Side-chain swaps in a minibinder against a Desulfovibrionaceae mobile element protein

The starting design was a 64-residue minibinder that laid two strands and several loops against a mobile element protein from Desulfovibrionaceae.

Target sequence: MSKKNDNVSVDEQEVPEKKKIESKYNPSMLRECIFNGMDASAILARMEIKHRQTLKQYVLKLMSDDKTYYEVKGLYLKNSRRPKVNNKLELKIYLKNLDLQGLVVSDGDEFSVLAEDGKIILTKV

Starting binder: FMLAPGNTVLNQKILDSEYGELTFVLQYDKYEDETFILPFNEKGDAIDDFDFEKYPKILRAVLQ

Computed backbone of the complex, before any changes:
Amino acid sequence: MSKKNDNVSVDEQEVPEKKKIESKYNPSMLRECIFNGMDASAILARMEIKHRQTLKQYVLKLMSDDKTYYEVKGLYLKNSRRPKVNNKLELKIYLKNLDLQGLVVSDGDEFSVLAEDGKIILTKV
Amino acid sequence: FMLAPGNTVLNQKILDSEYGELTFVLQYDKYEDETFILPFNEKGDAIDDFDFEKYPKILRAVLQ
């Protein structure tokens, strides 16, 4: 009685013990964000999601539910679509993230490396 | 809930949280090369605003 209806400013707690705080998973809004080409940072802000790892899980769940591939720019930063030079002067390229345009790559394949005109060129041997 | 390859459901649960029953999943993200601990509700949704600092015993158990 007291806490629930003590004064006029009490908000809507009709069934407090049965009401659970819902997740931030909103598949309709997430589909809209992805369709509009929003990047991960924009989606996090729009959907009020605090952690990028949470958004990763929601995109995975959406893909599973829809049986559809969705891509969100900036969702995976360390193994991003753009390789970055690390503090050991290493450049890691994840071929599974590339459109190889018909290039067939198998375990054990070797590439030659040429640095020229501000480019690094990898050619399958 | 969802159990992907390379993930481990931890035996720590919170049965009566403000989010309902929570299960904790240890996840390896191969793209980030990182391990995360995520709470999932009964619908299989990750909970974004779970405060691990309020539950240090859970954090201690999963950091082993």

All structures and binding changes here were computed, and none was checked by measurement.

From the binder's strands, Phe36, Leu38 and Phe40 covered target Gln53 and Gln57, while Asp29 formed a salt bridge with target Lys56. The binder loop from Asp45 to Asp48 lay across a lysine-rich surface, its two aspartates pairing with target Lys61 and Lys24, respectively. Every swap below was in the binder, and each mutant was built on the running best and compared with it.

With lysine in place of Glu53, predicted affinity increased. Neither residue had a steady target contact from this loop position. The binder shifted on the target, but the contacts did not explain the gain. Lys53 was carried forward.

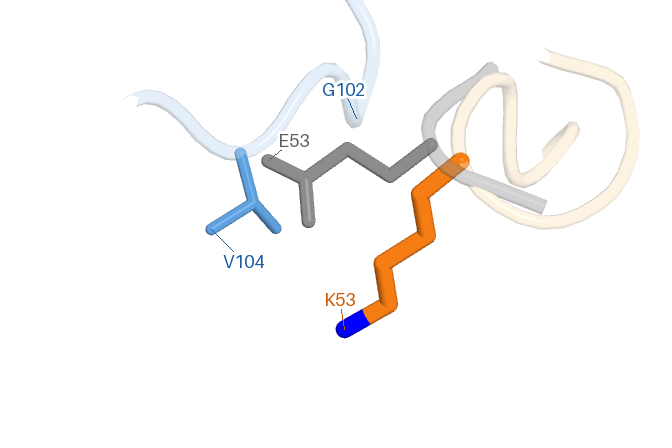
Lysine in place of Glu53 near target Gly102 and Val104, with the old binder laid onto the new pose, the old side chain gray, the new one orange and target residues blue. Throughout, dashed lines are the polar contacts of just the one model drawn; only those that persist from model to model count as bonds in the text.

Tyrosines in place of both Glu42 and Gly44 greatly reduced predicted binding. In this loop, Glu42 had formed a salt bridge with target Lys20, and Gly44 had grazed target Lys61. The mutant could not be placed confidently and was dropped. Lost charge, added bulk or the loss of glycine's backbone freedom could each have contributed.

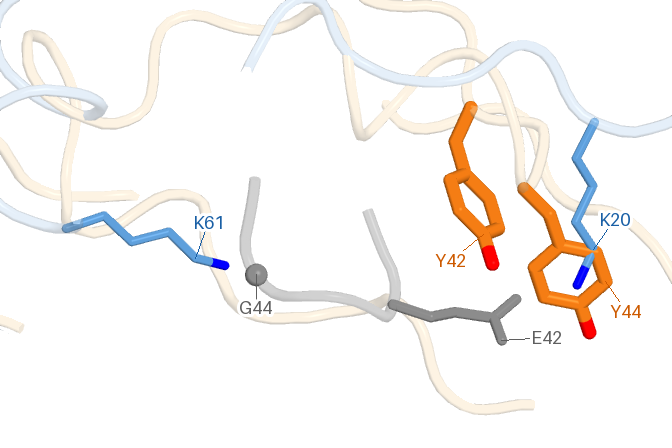
Tyrosines in place of Glu42 and Gly44, laid onto the earlier pose with target Lys20 and Lys61.

Alanine in place of Gly20, with isoleucine in place of Leu63, was expected to hurt badly. The loop glycine had only brushed target Lys20, and the helical leucine target Lys119. Such faint contacts did not explain why the mutant had no reliable pose. Neither swap was kept.

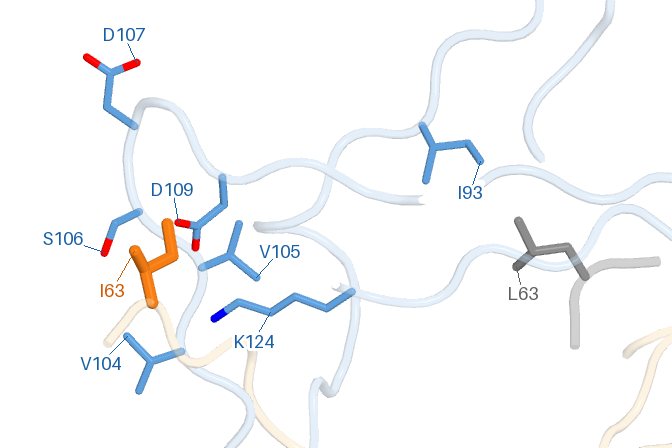
Isoleucine in place of Leu63, laid onto the earlier pose with target residues including Ile93, Val104 and Val105.

Aspartate in place of Lys43, together with asparagine in place of Tyr55, improved predicted binding. Lys43 had made a salt bridge with target Glu22 and a backbone hydrogen bond to target Lys61, whereas Asp43 hardly reached that lysine. Position 55, also in a loop, had no steady contact before or after. As the pose shifted, binder Asp16 and the Ser17 backbone engaged target Lys18, and the binder's Met2 backbone bonded to target Gln57. Meanwhile binder Glu18 let go of target Ile21, and binder Gln27 lost its bond to target Gln57. Removing a positive charge among so many target lysines may have helped, but neither swap was tested alone. Both joined the running best.

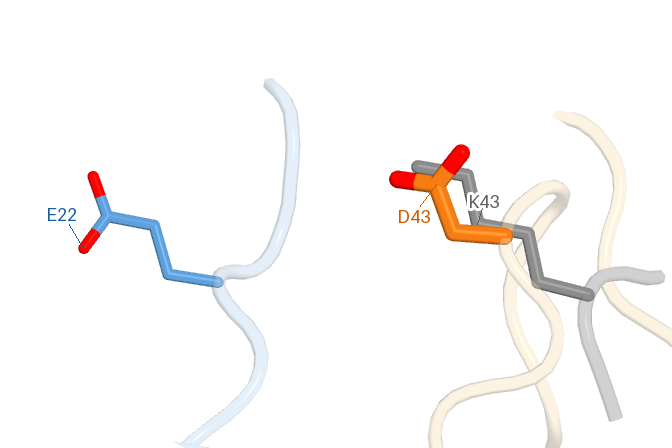
Aspartate in place of Lys43, with target Glu22.

Phenylalanine in place of Leu22 and glutamate in place of Lys57 left predicted binding about the same. Neither the strand position 22 nor the helix position 57 held a steady contact in either design, which may be why a ring and a charge reversal were tolerated. The running best stayed as it was.

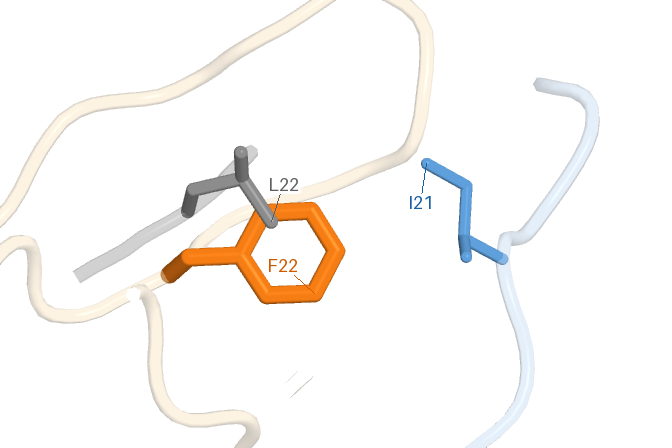
Phenylalanine in place of Leu22, with target Ile21.

With aspartate in place of Tyr19, predicted affinity was essentially unchanged. The loop tyrosine had rested against target Lys19 and Ile21, and the smaller aspartate kept only the isoleucine contact. Elsewhere, binder Pro5 and Tyr31 gained packing along target Tyr76 to Lys78, while binder Glu32 lost its packing there. The ring seemed dispensable, but the swap was not kept.

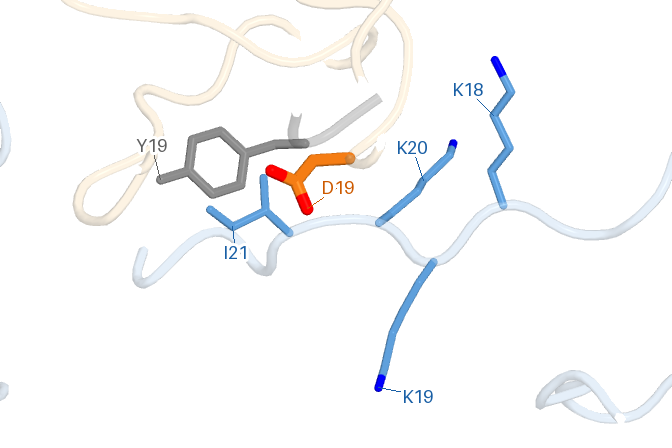
Aspartate in place of Tyr19, with target Lys18, Lys19, Lys20 and Ile21.

Valine in place of Phe40 decreased predicted affinity. From its strand, the phenylalanine had lain against target Gln57, while valine made no lasting contact, probably because it was too short. The pose shifted, giving up the recently gained bonds from binder Met2, Asp16 and Ser17, although binder Glu18 returned to target Ile21 and binder Tyr31 to target Tyr76. Phe40 stayed.

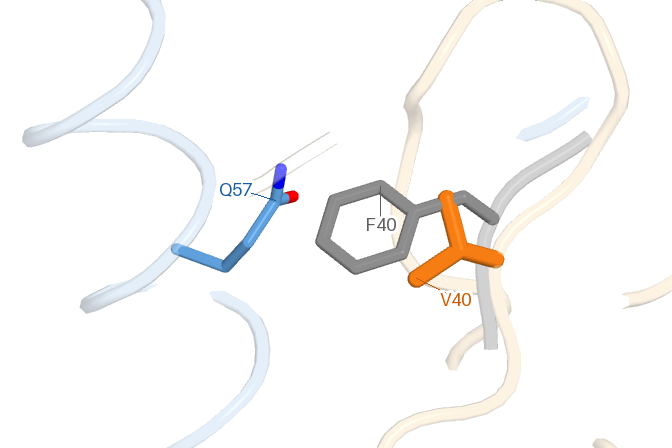
Valine in place of Phe40, with target Gln57.

Glutamine in place of Asp48, combined with valine in place of Phe50, sharply reduced predicted binding. Asp48 had nestled among target Lys24, Ile49, Lys50 and Thr54. It formed a salt bridge with the first of these and hydrogen bonds to target Thr54 and the backbone of target Lys50 and His51. Binder Phe50, in the same loop, had merely grazed target Ile21. The mutant had no dependable pose and was discarded. The longer, uncharged glutamine was the likelier cause, though this pair could not establish that.

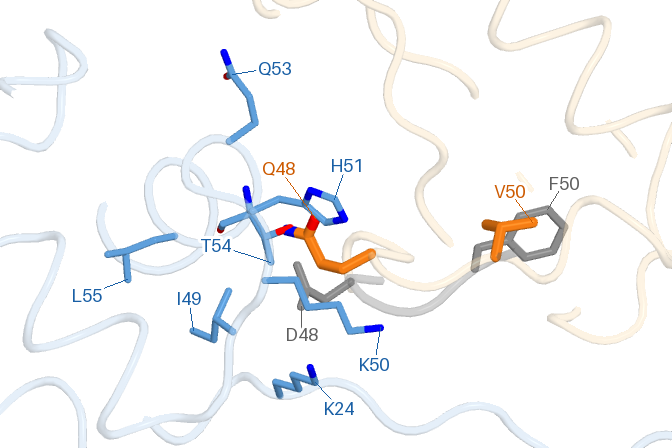
Glutamine in place of Asp48 and valine in place of Phe50, laid onto the earlier pose with target residues including Lys24, Lys50, His51 and Thr54.

Threonine in place of Ser17, with glutamate in place of Lys57, was expected to make little difference. The loop serine's backbone bond to target Lys18 disappeared, binder Tyr19 gained packing on target Lys20, and position 57 still had no steady contact. The lost bond was apparently minor or compensated. Neither swap was carried forward.

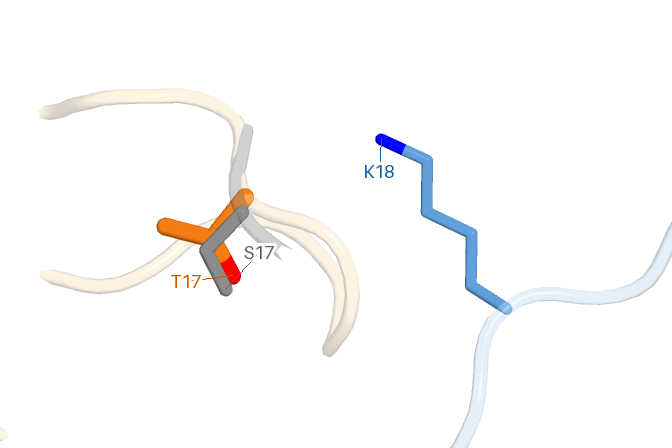
Threonine in place of Ser17, with target Lys18.

Glutamine in place of Glu32 kept predicted affinity roughly level. The loop glutamate had formed a salt bridge with target Arg52 and leaned on target Leu77. The neutral amide lost the bridge but kept the packing and hydrogen-bonded to that leucine's backbone. In the shifted pose, binder Tyr31 also bonded backbone to backbone with target Asn79. It looked like an even trade, and Glu32 remained.

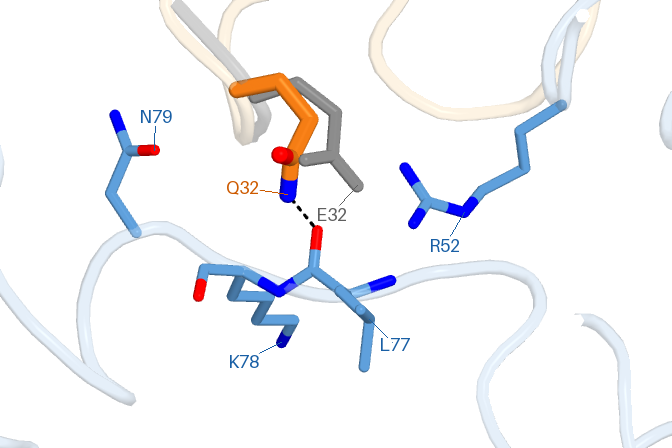
Glutamine in place of Glu32, with the old binder laid onto the new pose beside target Arg52, Leu77, Lys78 and Asn79.

Threonine in place of Phe1 and tryptophan in place of Glu42 brought a large decrease in predicted affinity. In the running best, these loop residues had only skimmed target Gln57 and Lys20, respectively. No confident placement emerged, and the pair was dropped. Both mutants with an aromatic residue at position 42 thus fared badly, hinting that bulk or lost charge mattered there, but each carried another swap.

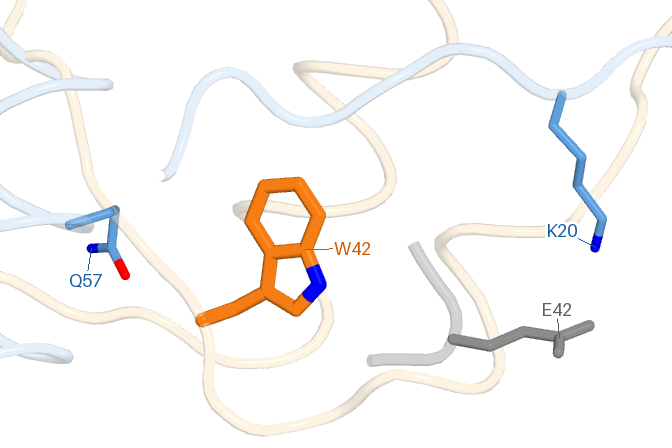
Tryptophan in place of Glu42, laid onto the earlier pose with target Lys20 and Gln57.

Glutamate in place of Ile47 was expected to hurt severely. The loop isoleucine had packed against target Ile21 and Ser23, and the mutant had no reliable pose. Despite the nearby target lysines, this spot seemed to need a nonpolar side chain, perhaps because a carboxylate is costly to shield from water. Ile47 was retained.

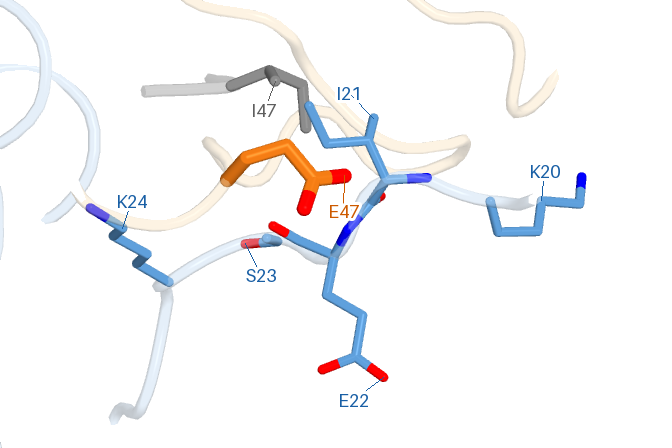
Glutamate in place of Ile47, laid onto the earlier pose with target Lys20 through Lys24.

With histidine in place of Phe40 and proline in place of Asp48, predicted binding fell steeply. Histidine put a smaller, more polar ring where phenylalanine had covered target Gln57. Proline constrained the loop and removed the carboxylate that had engaged target Lys24 and Thr54. Either could explain why the mutant could not be placed with confidence, and neither was kept.

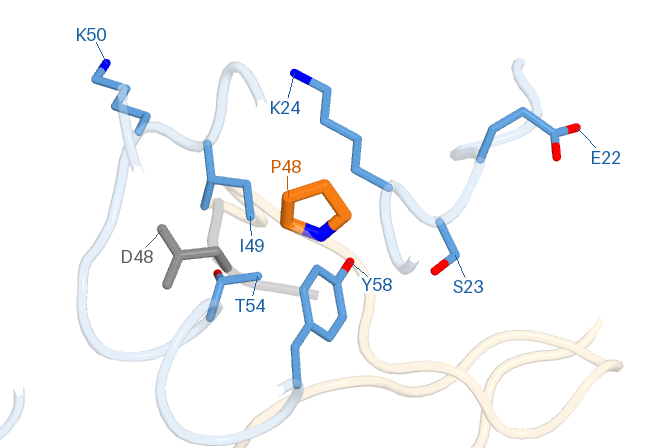
Proline in place of Asp48, with target residues including Lys24, Ile49, Lys50 and Thr54.

Asparagine in place of Asp43, along with glutamate in place of Lys54, increased predicted affinity. Asn43 regained the backbone hydrogen bond to target Lys61 that aspartate had lacked. Lys43 had made that bond too, so it could not by itself explain the results at this position. Loop position 54 had no steady contact either way, though a negative charge there might suit the basic target surface from a distance. The credit could not be divided, and both swaps entered the running best.

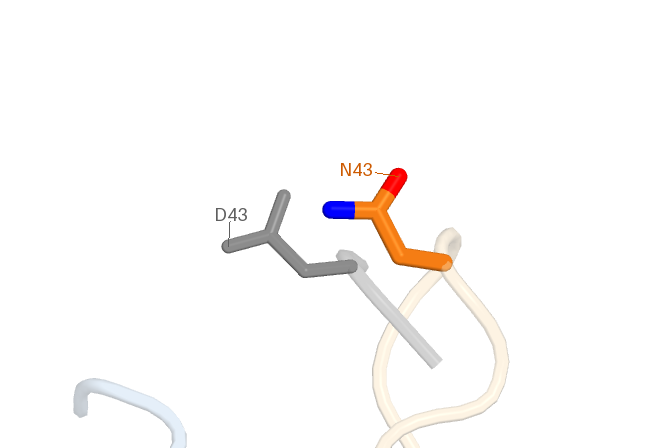
Asparagine in place of Asp43, with no target residue close enough to be drawn.

Leucine in place of Asp48 greatly decreased predicted affinity. Leucine branches much as aspartate does, but its side chain can neither pair with target Lys24 nor hydrogen-bond to target Thr54 and the backbone of target Lys50 and His51. This swap alone left no trustworthy pose, supporting the idea that the polar network anchored the binder. Asp48 stayed.

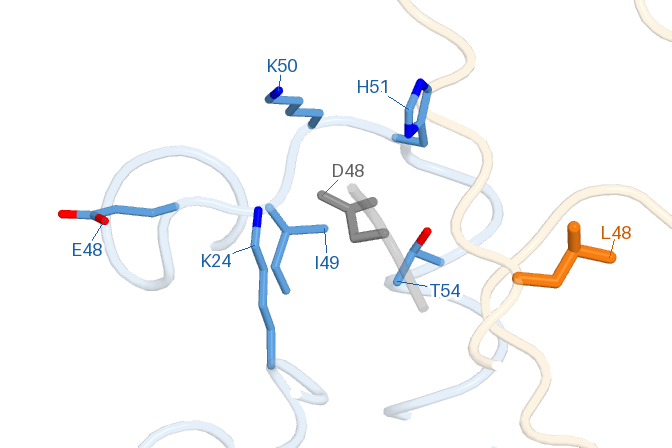
Leucine in place of Asp48, laid onto the earlier pose with target residues including Lys24, Lys50, His51 and Thr54.

Alanine in place of Tyr31, plus leucine in place of Asn43, strongly reduced predicted binding. The loop tyrosine had lain against target Lys96 and hydrogen-bonded to it, which a methyl side chain could hardly reproduce. Leucine added a hydrophobic group where the binder's backbone had bonded to target Lys61. With two swaps and no confident structure, the cause remained open, and both were dropped.

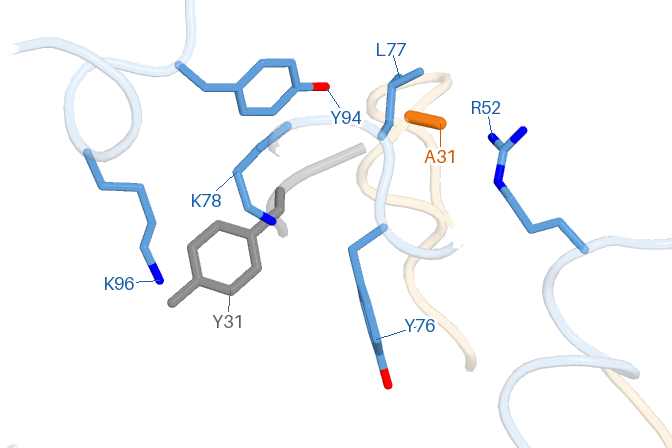
Alanine in place of Tyr31, laid onto the earlier pose with target residues including Tyr76, Tyr94 and Lys96.

The overall best design carried asparagine in place of Lys43, lysine in place of Glu53, glutamate in place of Lys54 and asparagine in place of Tyr55. Its predicted binding was far better than the starting design's, and its interface was modelled with confidence.

Final binder: FMLAPGNTVLNQKILDSEYGELTFVLQYDKYEDETFILPFNENGDAIDDFDFKENPKILRAVLQ

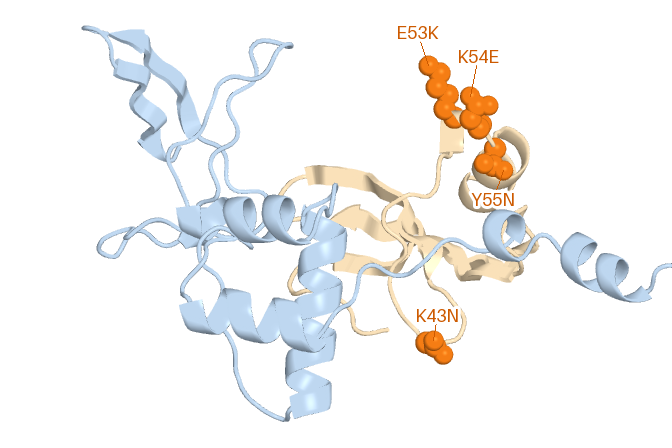
The whole final complex, with the target pale blue, the binder pale orange and the side chains that differ from the start as orange spheres.

The predictions favored a binder that preserved its loop from Asp45 to Asp48. Position 48 wanted a short, acidic side chain to meet target Lys24, Thr54 and the nearby backbone, and position 47 a hydrophobic one against target Ile21. At position 40, phenylalanine reached target Gln57 where valine did not. Binder Asp29 and Asp45 paired with target lysines, and binder Phe36 and Leu38 covered target glutamines, though none of these was varied. Binder positions 19 and 32 tolerated the polar swaps tried, and the predicted gains came with a small polar residue at 43 and changes at 53 to 55 that made no steady contact. The predictions argued against replacing Asp48, making position 47 acidic or shrinking Phe40. Less certainly, since the evidence came from paired swaps, they also argued against trimming Tyr31, altering Gly20 and Leu63 together, or putting bulky aromatic or hydrophobic side chains at binder positions 42 to 44.